Mutating an antibody Fv against an archaeal exosome protein

The target is an exosome protein from Archaea, possibly a single domain of it: MGVHGGEWRVHASAVDDIQVIEDSLAWLSGDITSVSTQKDKSALGAPMFTIISKMTAKQSIFSLGRLQSESVKQILDSGLESRIDEDKFLHLRIDLDALCRGEGEISVDKNAMVAKGRFKLEVYPGQSVNEVAMGIFEDLRDK

The starting Fv, with heavy chain (HC) and light chain (LC) each numbered sequentially: VH: EVQLQESGTELVKPGASVKISCKASGYTYKYDTIHWVKQRPEQGLEWIGYIFPYKGETKYNEKFKVKATLTADQSSSTAYMQLNSLTSEDSAVYFCKRLLRPFRGEEYWGQGTTLTVSS VL: DIELTQSPSSLSASLGGKVTITCKASQDIRGHLGWYQHKPGKGPRLLIHYASFLVPGIPSRFRGSGSGRDYSFSISNLEGGDIATYYCLQYDSKYTFGGGTKLEIK

Predicted starting complex, target first:
């Protein structure tokens, strides 16, 4: 309803607690089986981890419902145009420290560690991309 | 094994301040938070606030933000709650709660600290 | 600030029976609700989190359900050990306890 699917993604290093981040994304998606972790190396050879949760349309709507009321309000107040790209993906940033404490809080700090959300909007002919996105968040606010 | 040990029973005079401690034993986790809860028989449980010791960040119930000050000493795994300008309304049992793994429902409670404010 | 109205304030039921407790929020809390058991002389014990997820080690005769503003908690096959006060807690915006429900078993 409003999205085709989505994903949450975290880039972490060896000093991060990878299992906590995995648990956080499992909670965010509602499905531990959607979470995968890939180990790579940086350009300087240090271990790097990419933790991803890939979600169906249903899981994506469920996951957006994990956002705190204050975060939903912040998104609606700031508008959604700057968060939507040319390919109709909605982009969100969740503060990682808050998420690992059990709080779905949108990040306003560009330097903070985050979970990056990307959601493909379901826009039919005659609909505005912005109206579809606003509708999703208005439904979250009004439930 | 994680356990919380609160400071013992306190008897104090009106107008004074008191500092209640909550010491976690066992492994200290980067993302855990320490919550404080007040219990009186007719009011049940009231959330006072929490502290995130790693960054020192706090959140308060608006009702308590003047009454209570939350601090933590990460090196000793101890959280503190200072209660100011005590009155008989502050007589209660105060619990600390360590929220360790919120997504697994993993939390631990102290046994409570009884505070009695009497003239 | 989110308020929780918990009903009833007290209950009396028979061993082996079933009880249901409700919790109504002043606004949509999107499933951010826990259920606690509190016995004298002990700290509260979390039974259910995120409205319906049973904490590991808690018997399945404890159940939670609900969404939006309206939540329910039930205990089936009541045992003497279930004598306690039960609280809902919302954590969608800060933290708020319901008023509690004292359960007695005859």
């Amino acid at each position: 309803m409003g999205v085709h699917g989505g994903e949450w993604r975290v880039h972490a290093s060896a000093v991060d607690d990878i299992q906590v981040i995995e648990d956080s994304l499992a909670w965010l998606s509602g499905d531990i089986t959607s979470v995968s972790t890939q180990k790579d190396k940086s350009a300087l050879g240090a271990p790097m981890f990419t933790i991803i949760s890939k979600m169906t349309a249903k899981q994506s709507i469920f996951s957006l419902g994990r956002l705190q009321s204050e975060s939903v309000k912040q998104i609606l107040d700031s508008g959604l145009e700057s968060r939507i790209d040319e390919d109709k993906f909605l982009h969100l940033r969740i503060d990682l420290d808050a998420l690992c404490r059990g709080e779905g809080e949108i990040s306003v700090d560009k330097n903070a560690m985050v979970a990056k959300g990307r959601f493909k909007l379901e826009v039919y002919p005659g609909q505005s991309v912005n109206e579809v996105a606003m509708g999703i968040f208005e439904d979250l606010r009004d439930k | 094994e994680v356990q919380l040990q609160e400071s013992g029973t306190e008897l104090v005079k009106p107008g004074a301040s008191v500092k209640i401690s909550c010491k976690a034993s066992g492994y200290t986790y980067k993302y855990d938070t320490i919550h404080w809860v007040k219990q009186r028989p007719e009011q049940g449980l009231e959330w006072i606030g929490y502290i995130f010791p790693y960054k020192g960040e706090t959140k308060y119930n608006e009702k308590f933000k003047v009454k209570a000050t939350l601090t933590a000493d990460q090196s000793s795994s101890t959280a503190y709650m200072q209660l100011n300008s005590l009155t008989s309304e502050d007589s209660a049992v105060y619990f600390c709660k360590r929220l360790l793994r919120p997504f697994r429902g993993e939390e631990y409670w102290g046994q409570g600290t009884t505070l009695t404010v009497s003239s | 600030d989110i308020e929780l109205t918990q009903s009833p304030s007290s209950l009396s039921a028979s061993l082996g029976g079933k009880v249901t407790i409700t919790c109504k929020a002043s606004q949509d809390i999107r499933g951010h609700l826990g259920w606690y058991q509190h016995k004298p002389g002990k700290g509260p014990r979390l039974l259910i989190h995120y409205a319906s997820f049973l904490v590991p080690g808690i018997p399945s005769r404890f159940r939670g359900s609900g969404s939006g503003r309206d939540y329910s908690f039930s205990i089936s096959n009541l045992e003497g050990g279930d004598i306690a006060t039960y609280y809902c807690l919302q954590y969608d915006s800060k933290y708020t306890f319901g008023g509690g429900t004292k359960l007695e078993i005859k």

Every structure and outcome here is a computed prediction, and none has been checked by experiment.

Q: HC Y50 hydrogen-bonds to target E103, and HC L99 grazes target R101. True or false: HC Y50L with L99D is predicted to outperform the starting design.

A: False, it is predicted to underperform badly, and no reliable binding pose emerges. The new charge at the base of CDR-H3 may disturb the loop, but the two mutations cannot be separated.

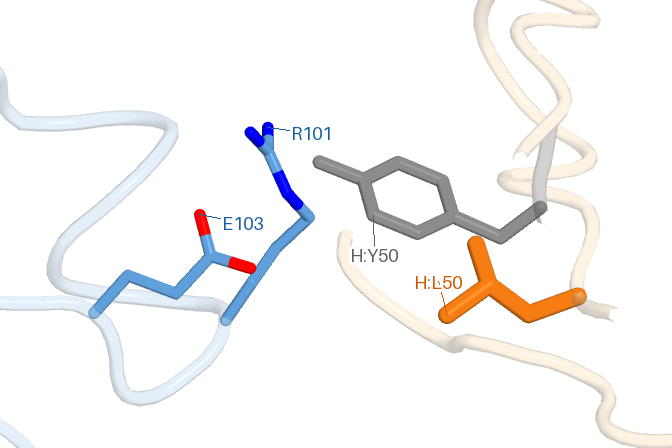
HC Y50L, with the old side chain gray, the new one orange, and target R101 and E103 blue. Here and below, any dashes link polar atoms that lie close in one sampled model; the discussion ignores those that don't recur across predictions.

Q: HC E57, in CDR-H2, lightly brushes target R101. In your view, does HC E57M improve predicted binding?

A: Yes, it improves predicted binding, and this design becomes the running best. The methionine has no lasting target contact, so contacts do not explain the gain.

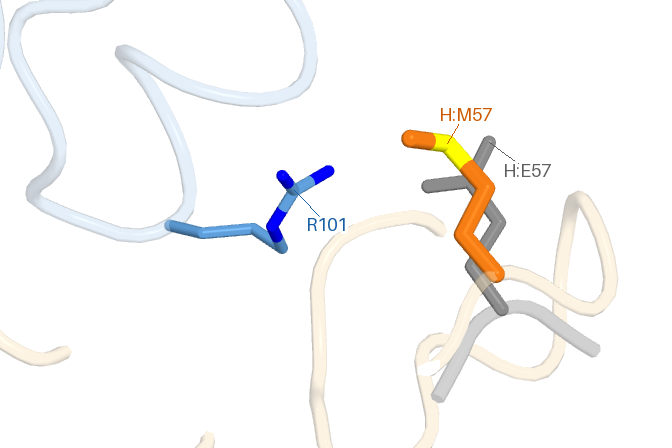
HC E57M with target R101.

Q: HC K30 grazes target D16 and D97, HC F52 rests against target D97 and R101, and HC P102 against target R101 and G102. Is the design with HC K30R, F52Y and P102I a stronger predicted binder?

A: Yes, it is predicted to be stronger, and all three are carried forward. HC R30 forms a salt bridge with target D97, while HC Y52 keeps the ring's packing and adds a hydrogen bond to that aspartate. HC I102 lies against target G102, and HC Y31 replaces HC T33 against target R101. Better pairing of the carboxylate plausibly helps, though this design isolates no mutation.

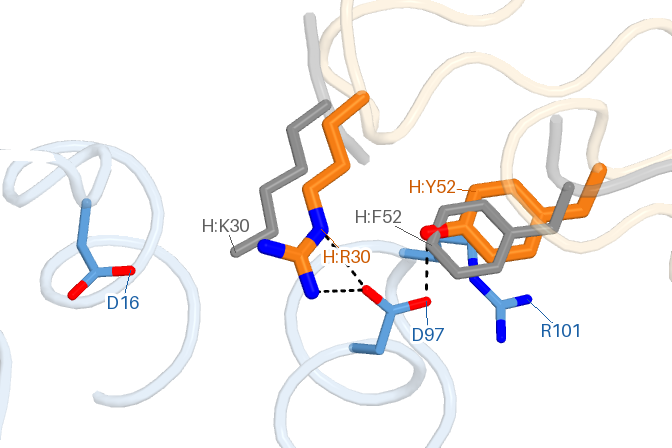
HC F52Y and K30R with target D16, D97 and R101.

Q: HC R30 and Y52 both bond to target D97, and LC R30 hydrogen-bonds along target G65 to L67. Are HC R30G, HC Y52R and LC R30K together a predicted improvement or regression?

A: A large predicted regression, with no dependable pose. Removing established partners of target D97 is a possible cause, but the LC mutation may contribute.

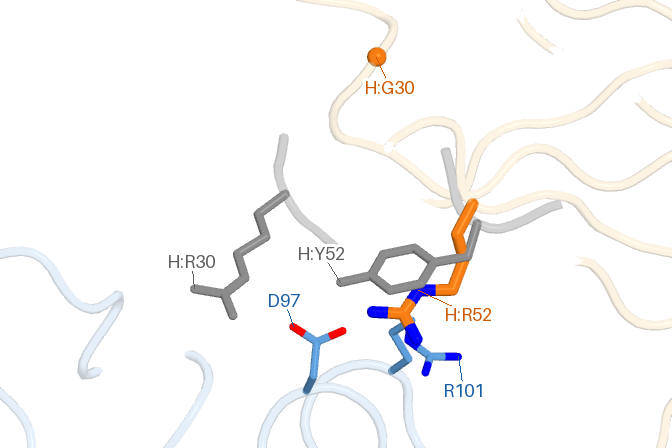
HC Y52R and R30G, laid onto the earlier design's pose, with target D97 and R101.

Q: HC Y31 lies against target V20, D97, C100 and R101. HC F103, in CDR-H3, nestles among target D23, S24, W27, C100 and G102. Is HC Y31H with F103M expected to enhance or reduce affinity?

A: It is expected to reduce it sharply. No convincing pose remains, perhaps because a smaller polar ring and a flexible chain cannot reproduce the original aromatic packing. Either mutation could be responsible.

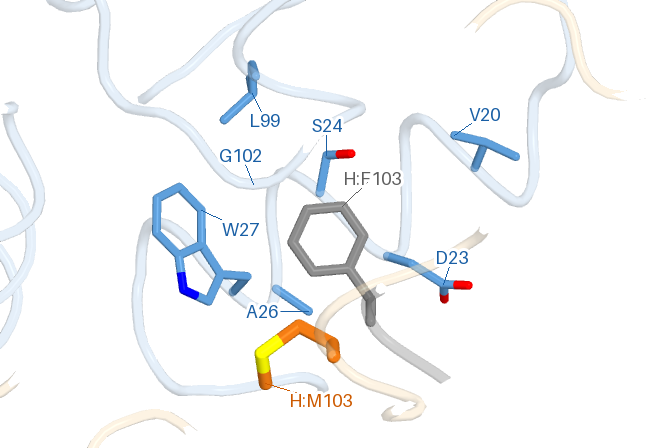
HC F103M with target residues including D23, S24 and W27.

Q: What is the expected outcome of HC F103W alone, which enlarges the ring beside target S24 and W27?

A: Binding is likely much impaired relative to the running best. The Fv cannot be placed reliably, suggesting that the indole is too bulky for this site.

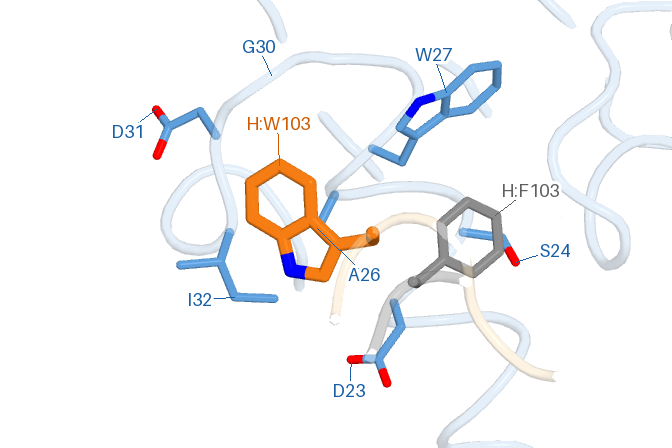
HC F103W with target residues including D23, W27 and I32.

Q: True or false: HC F103L, which swaps the ring against target W27 and C100 for a branched aliphatic group, is predicted to outperform the running best.

A: False, it is predicted to fall far short, without a trustworthy pose. Hydrophobicity alone seems insufficient, as leucine lacks the ring's reach and flat face.

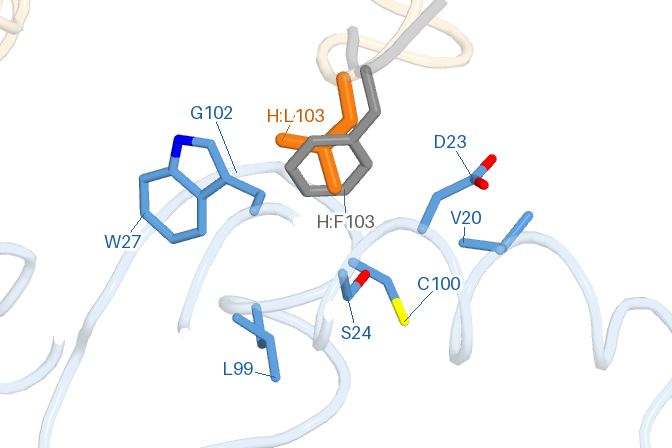
HC F103L with target residues including W27, C100 and G102.

Q: HC Y50 hydrogen-bonds to target E103, and HC F103 sits against target W27 and its neighbours. Would you expect HC Y50F with F103I to make the binder stick better?

A: No, predicted binding is far worse, and the pose is unresolved. The leucine result suggests that losing the HC F103 ring could suffice, leaving the effect of HC Y50F unknown.

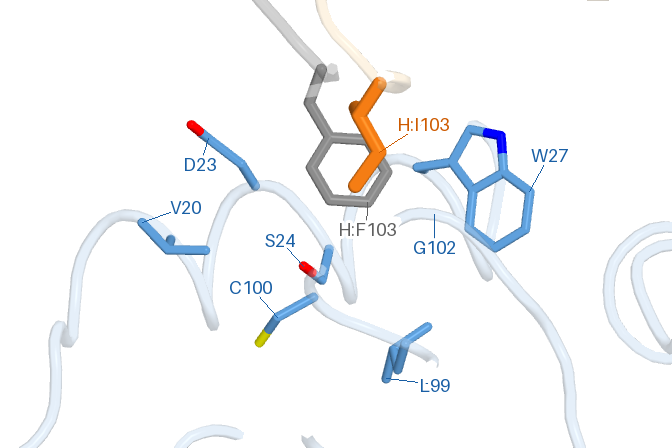
HC F103I with target residues including S24, W27 and C100.

Q: HC F103H puts a polar ring where phenylalanine meets target D23, S24, W27, C100 and G102. Is this design a stronger predicted binder?

A: No, it is predicted to be much weaker. Histidine still meets target D23, S24 and W27 and hydrogen-bonds to the target L99 backbone, but loses target C100 and G102. The new bond apparently cannot replace the fuller nonpolar fit.

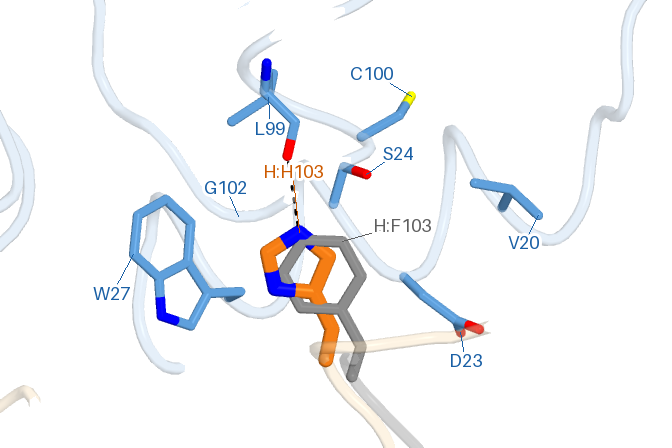
HC F103H with target residues including W27, L99 and C100.

Q: HC R101, in CDR-H3, has no persistent target contact. Is HC R101M a predicted improvement or regression over the running best?

A: A large predicted regression, with no credible pose. Direct contacts do not explain it. The arginine may support the loop's shape or complement the acidic target surface nearby.

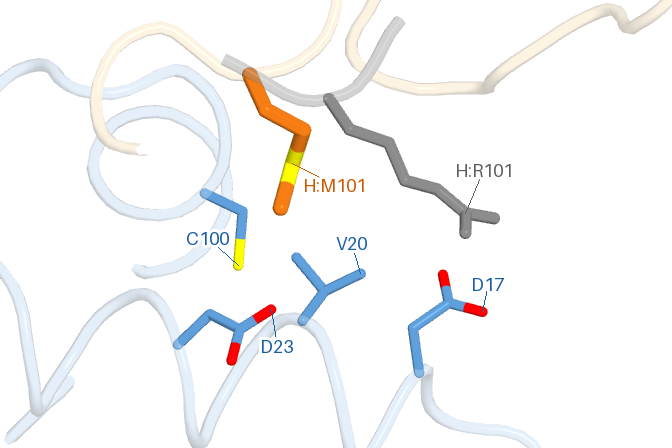
HC R101M with target D17, V20, D23 and C100.

Q: HC Y52 hydrogen-bonds to target D97 and rests against both it and target R101. Is the reversion HC Y52F expected to enhance or reduce affinity?

A: It is expected to reduce it. Phenylalanine keeps the packing but loses the hydrogen bond, and neighbouring contacts with target R101 rearrange. Only the hydroxyl is removed, so its bond probably matters.

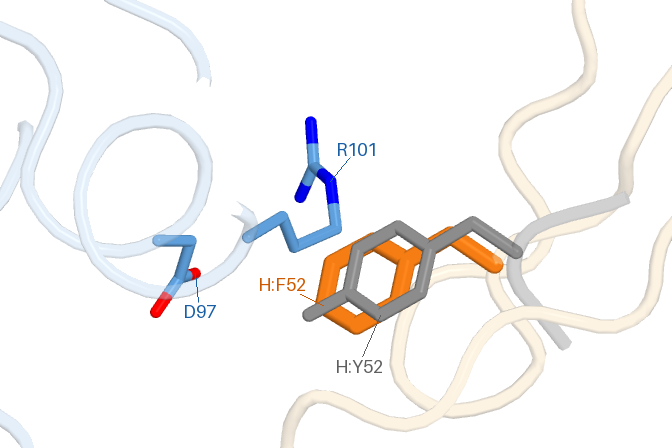
HC Y52F with target D97 and R101.

Q: HC Y50 hydrogen-bonds to target E103, while HC L99 now has no stable target contact. What is the expected outcome of HC Y50H with L99I?

A: Binding is likely improved, and both mutations join the running best. Neither new residue holds a target contact, but HC I102 gains packing against target R101. The bond to target E103 appears dispensable. The pair may help CDR-H3 settle, though neither can be credited alone.

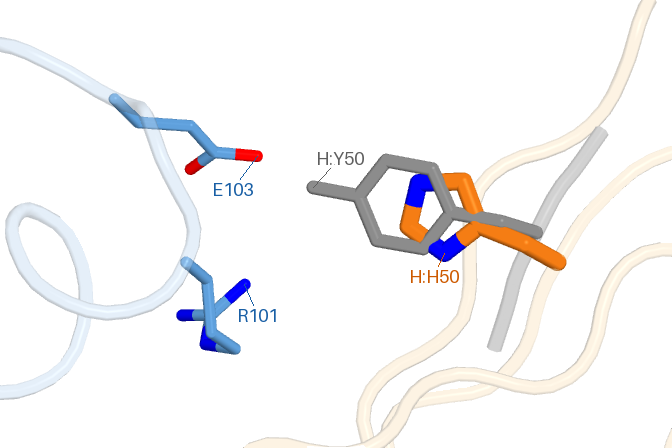
HC Y50H with target R101 and E103.

Q: HC Y29 leans on target V20, HC Y52 bonds to target D97, and HC I102 meets target R101. True or false: HC Y29T, Y52F and I102P together are predicted to outperform the running best.

A: False, they are predicted to underperform greatly. HC T29 only skims target D17. HC F52 and P102 still meet target R101, but the hydrogen bond to target D97 disappears, and HC F103 loses target C100. Any of these losses may contribute.

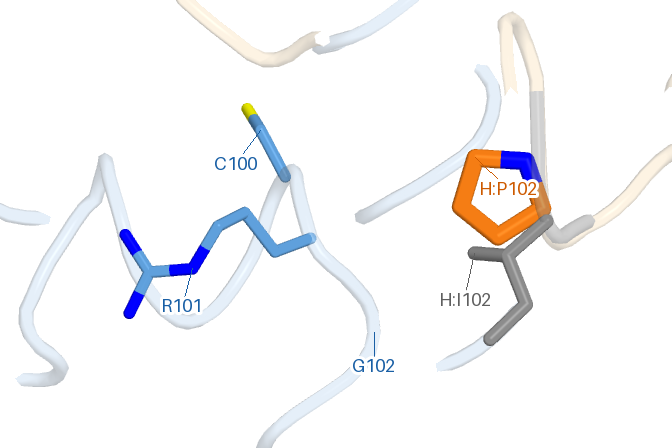
HC I102P with target C100, R101 and G102.

Q: HC Y52 bonds to target D97 and lies against target R101. Do you expect HC Y52R alone to improve binding?

A: No, it makes predicted binding far worse. The pose shifts, and the arginine forms salt bridges with target D95 and E105 while approaching the like charge of target R101. HC R30 loses target D97, and HC Y29 and Y31 lose target V20. The repulsion and lost contacts seem to outweigh the new bridges.

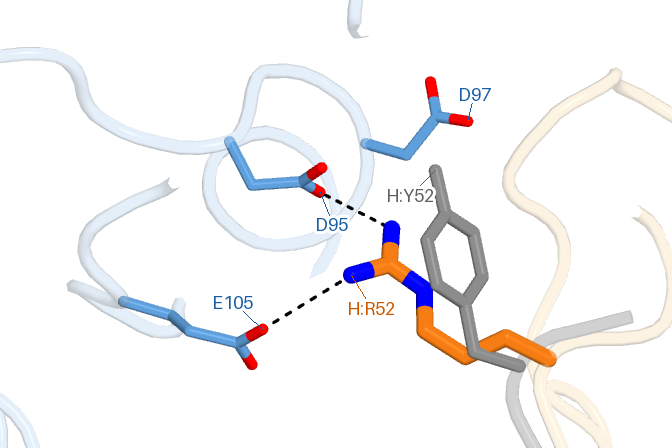
HC Y52R, with the old binder laid onto the new pose, beside target D95, D97 and E105.

Q: HC F103Y adds a hydroxyl to the ring among target D23, S24, W27, C100 and G102. Is this design a stronger predicted binder?

A: No, it is predicted to be far weaker. In a shifted pose, tyrosine makes a backbone hydrogen bond with target D23 and contacts target D23, A26, W27 and I32. The original site probably cannot accommodate the hydroxyl.

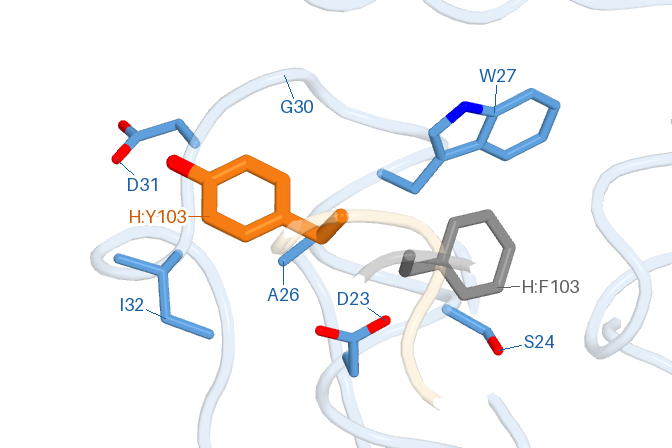
HC F103Y with target residues including D23, A26, W27 and I32.

Q: With HC H50 and I99 in place, HC Y52 still bonds to target D97 and meets target R101. Is HC Y52F a predicted improvement or regression here?

A: A large predicted regression. The ring stays against target R101, but the hydrogen bond goes, the pose moves, and HC Y31 loses target R101. The hydroxyl seems even more important in this background, and its loss could explain the earlier result with HC Y29T and I102P.

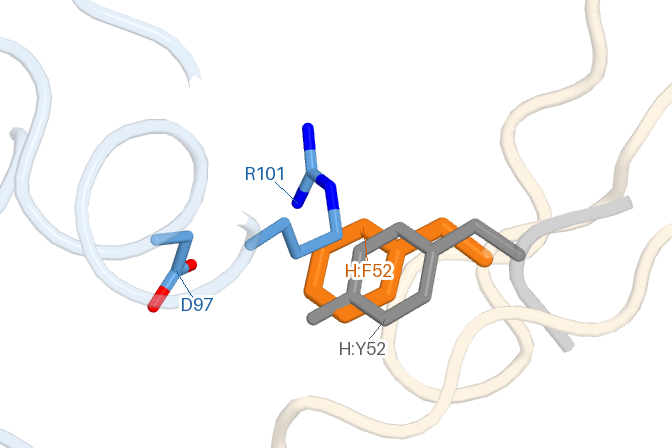
HC Y52F beside target D97 and R101.

The best design overall carries HC K30R, Y50H, F52Y, E57M, L99I and P102I. It is predicted to bind far better than the start, with moderate confidence in its modelled interface. Its sequence is: VH: EVQLQESGTELVKPGASVKISCKASGYTYRYDTIHWVKQRPEQGLEWIGHIYPYKGMTKYNEKFKVKATLTADQSSSTAYMQLNSLTSEDSAVYFCKRILRIFRGEEYWGQGTTLTVSS VL: DIELTQSPSSLSASLGGKVTITCKASQDIRGHLGWYQHKPGKGPRLLIHYASFLVPGIPSRFRGSGSGRDYSFSISNLEGGDIATYYCLQYDSKYTFGGGTKLEIK

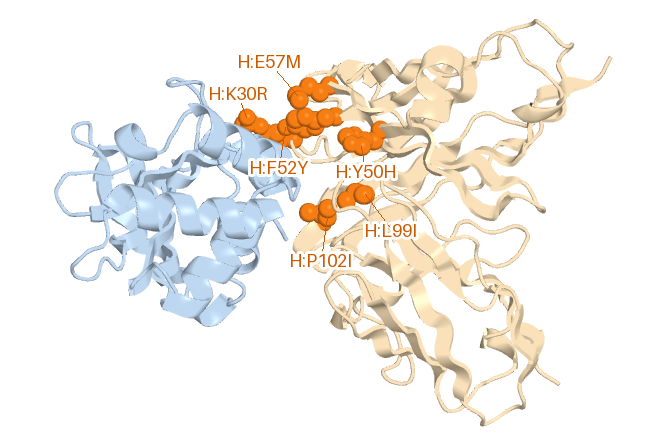
The final complex, with the target pale blue, the binder pale orange, and side chains that differ from the start as orange spheres.

The predictions favor phenylalanine at HC 103, fitted among target D23, S24, W27, C100 and G102. Larger, aliphatic and more polar replacements all fare much worse. They also favor surrounding target D97 with donors and positive charge: tyrosine at HC 52, whose hydroxyl has the clearest support, and salt bridges from HC R30 and K55.

Around these sites, the modelled interface uses aromatic HC Y29 and Y31 against target V20, HC Y31 and nonpolar HC I102 against target R101, and positive HC R104 opposite target D23. LC R30 hydrogen-bonds to the backbone of target G65 to L67, and the LC Y50 ring meets target W27. None of these positions is mutated alone, so their needs are less certain.

The predictions argue against arginine at HC 52 and against trading established packing for new polar bonds. They also favor keeping HC R101, M57 and the HC H50 and I99 pair, since residues without lasting target contacts can still change expected binding.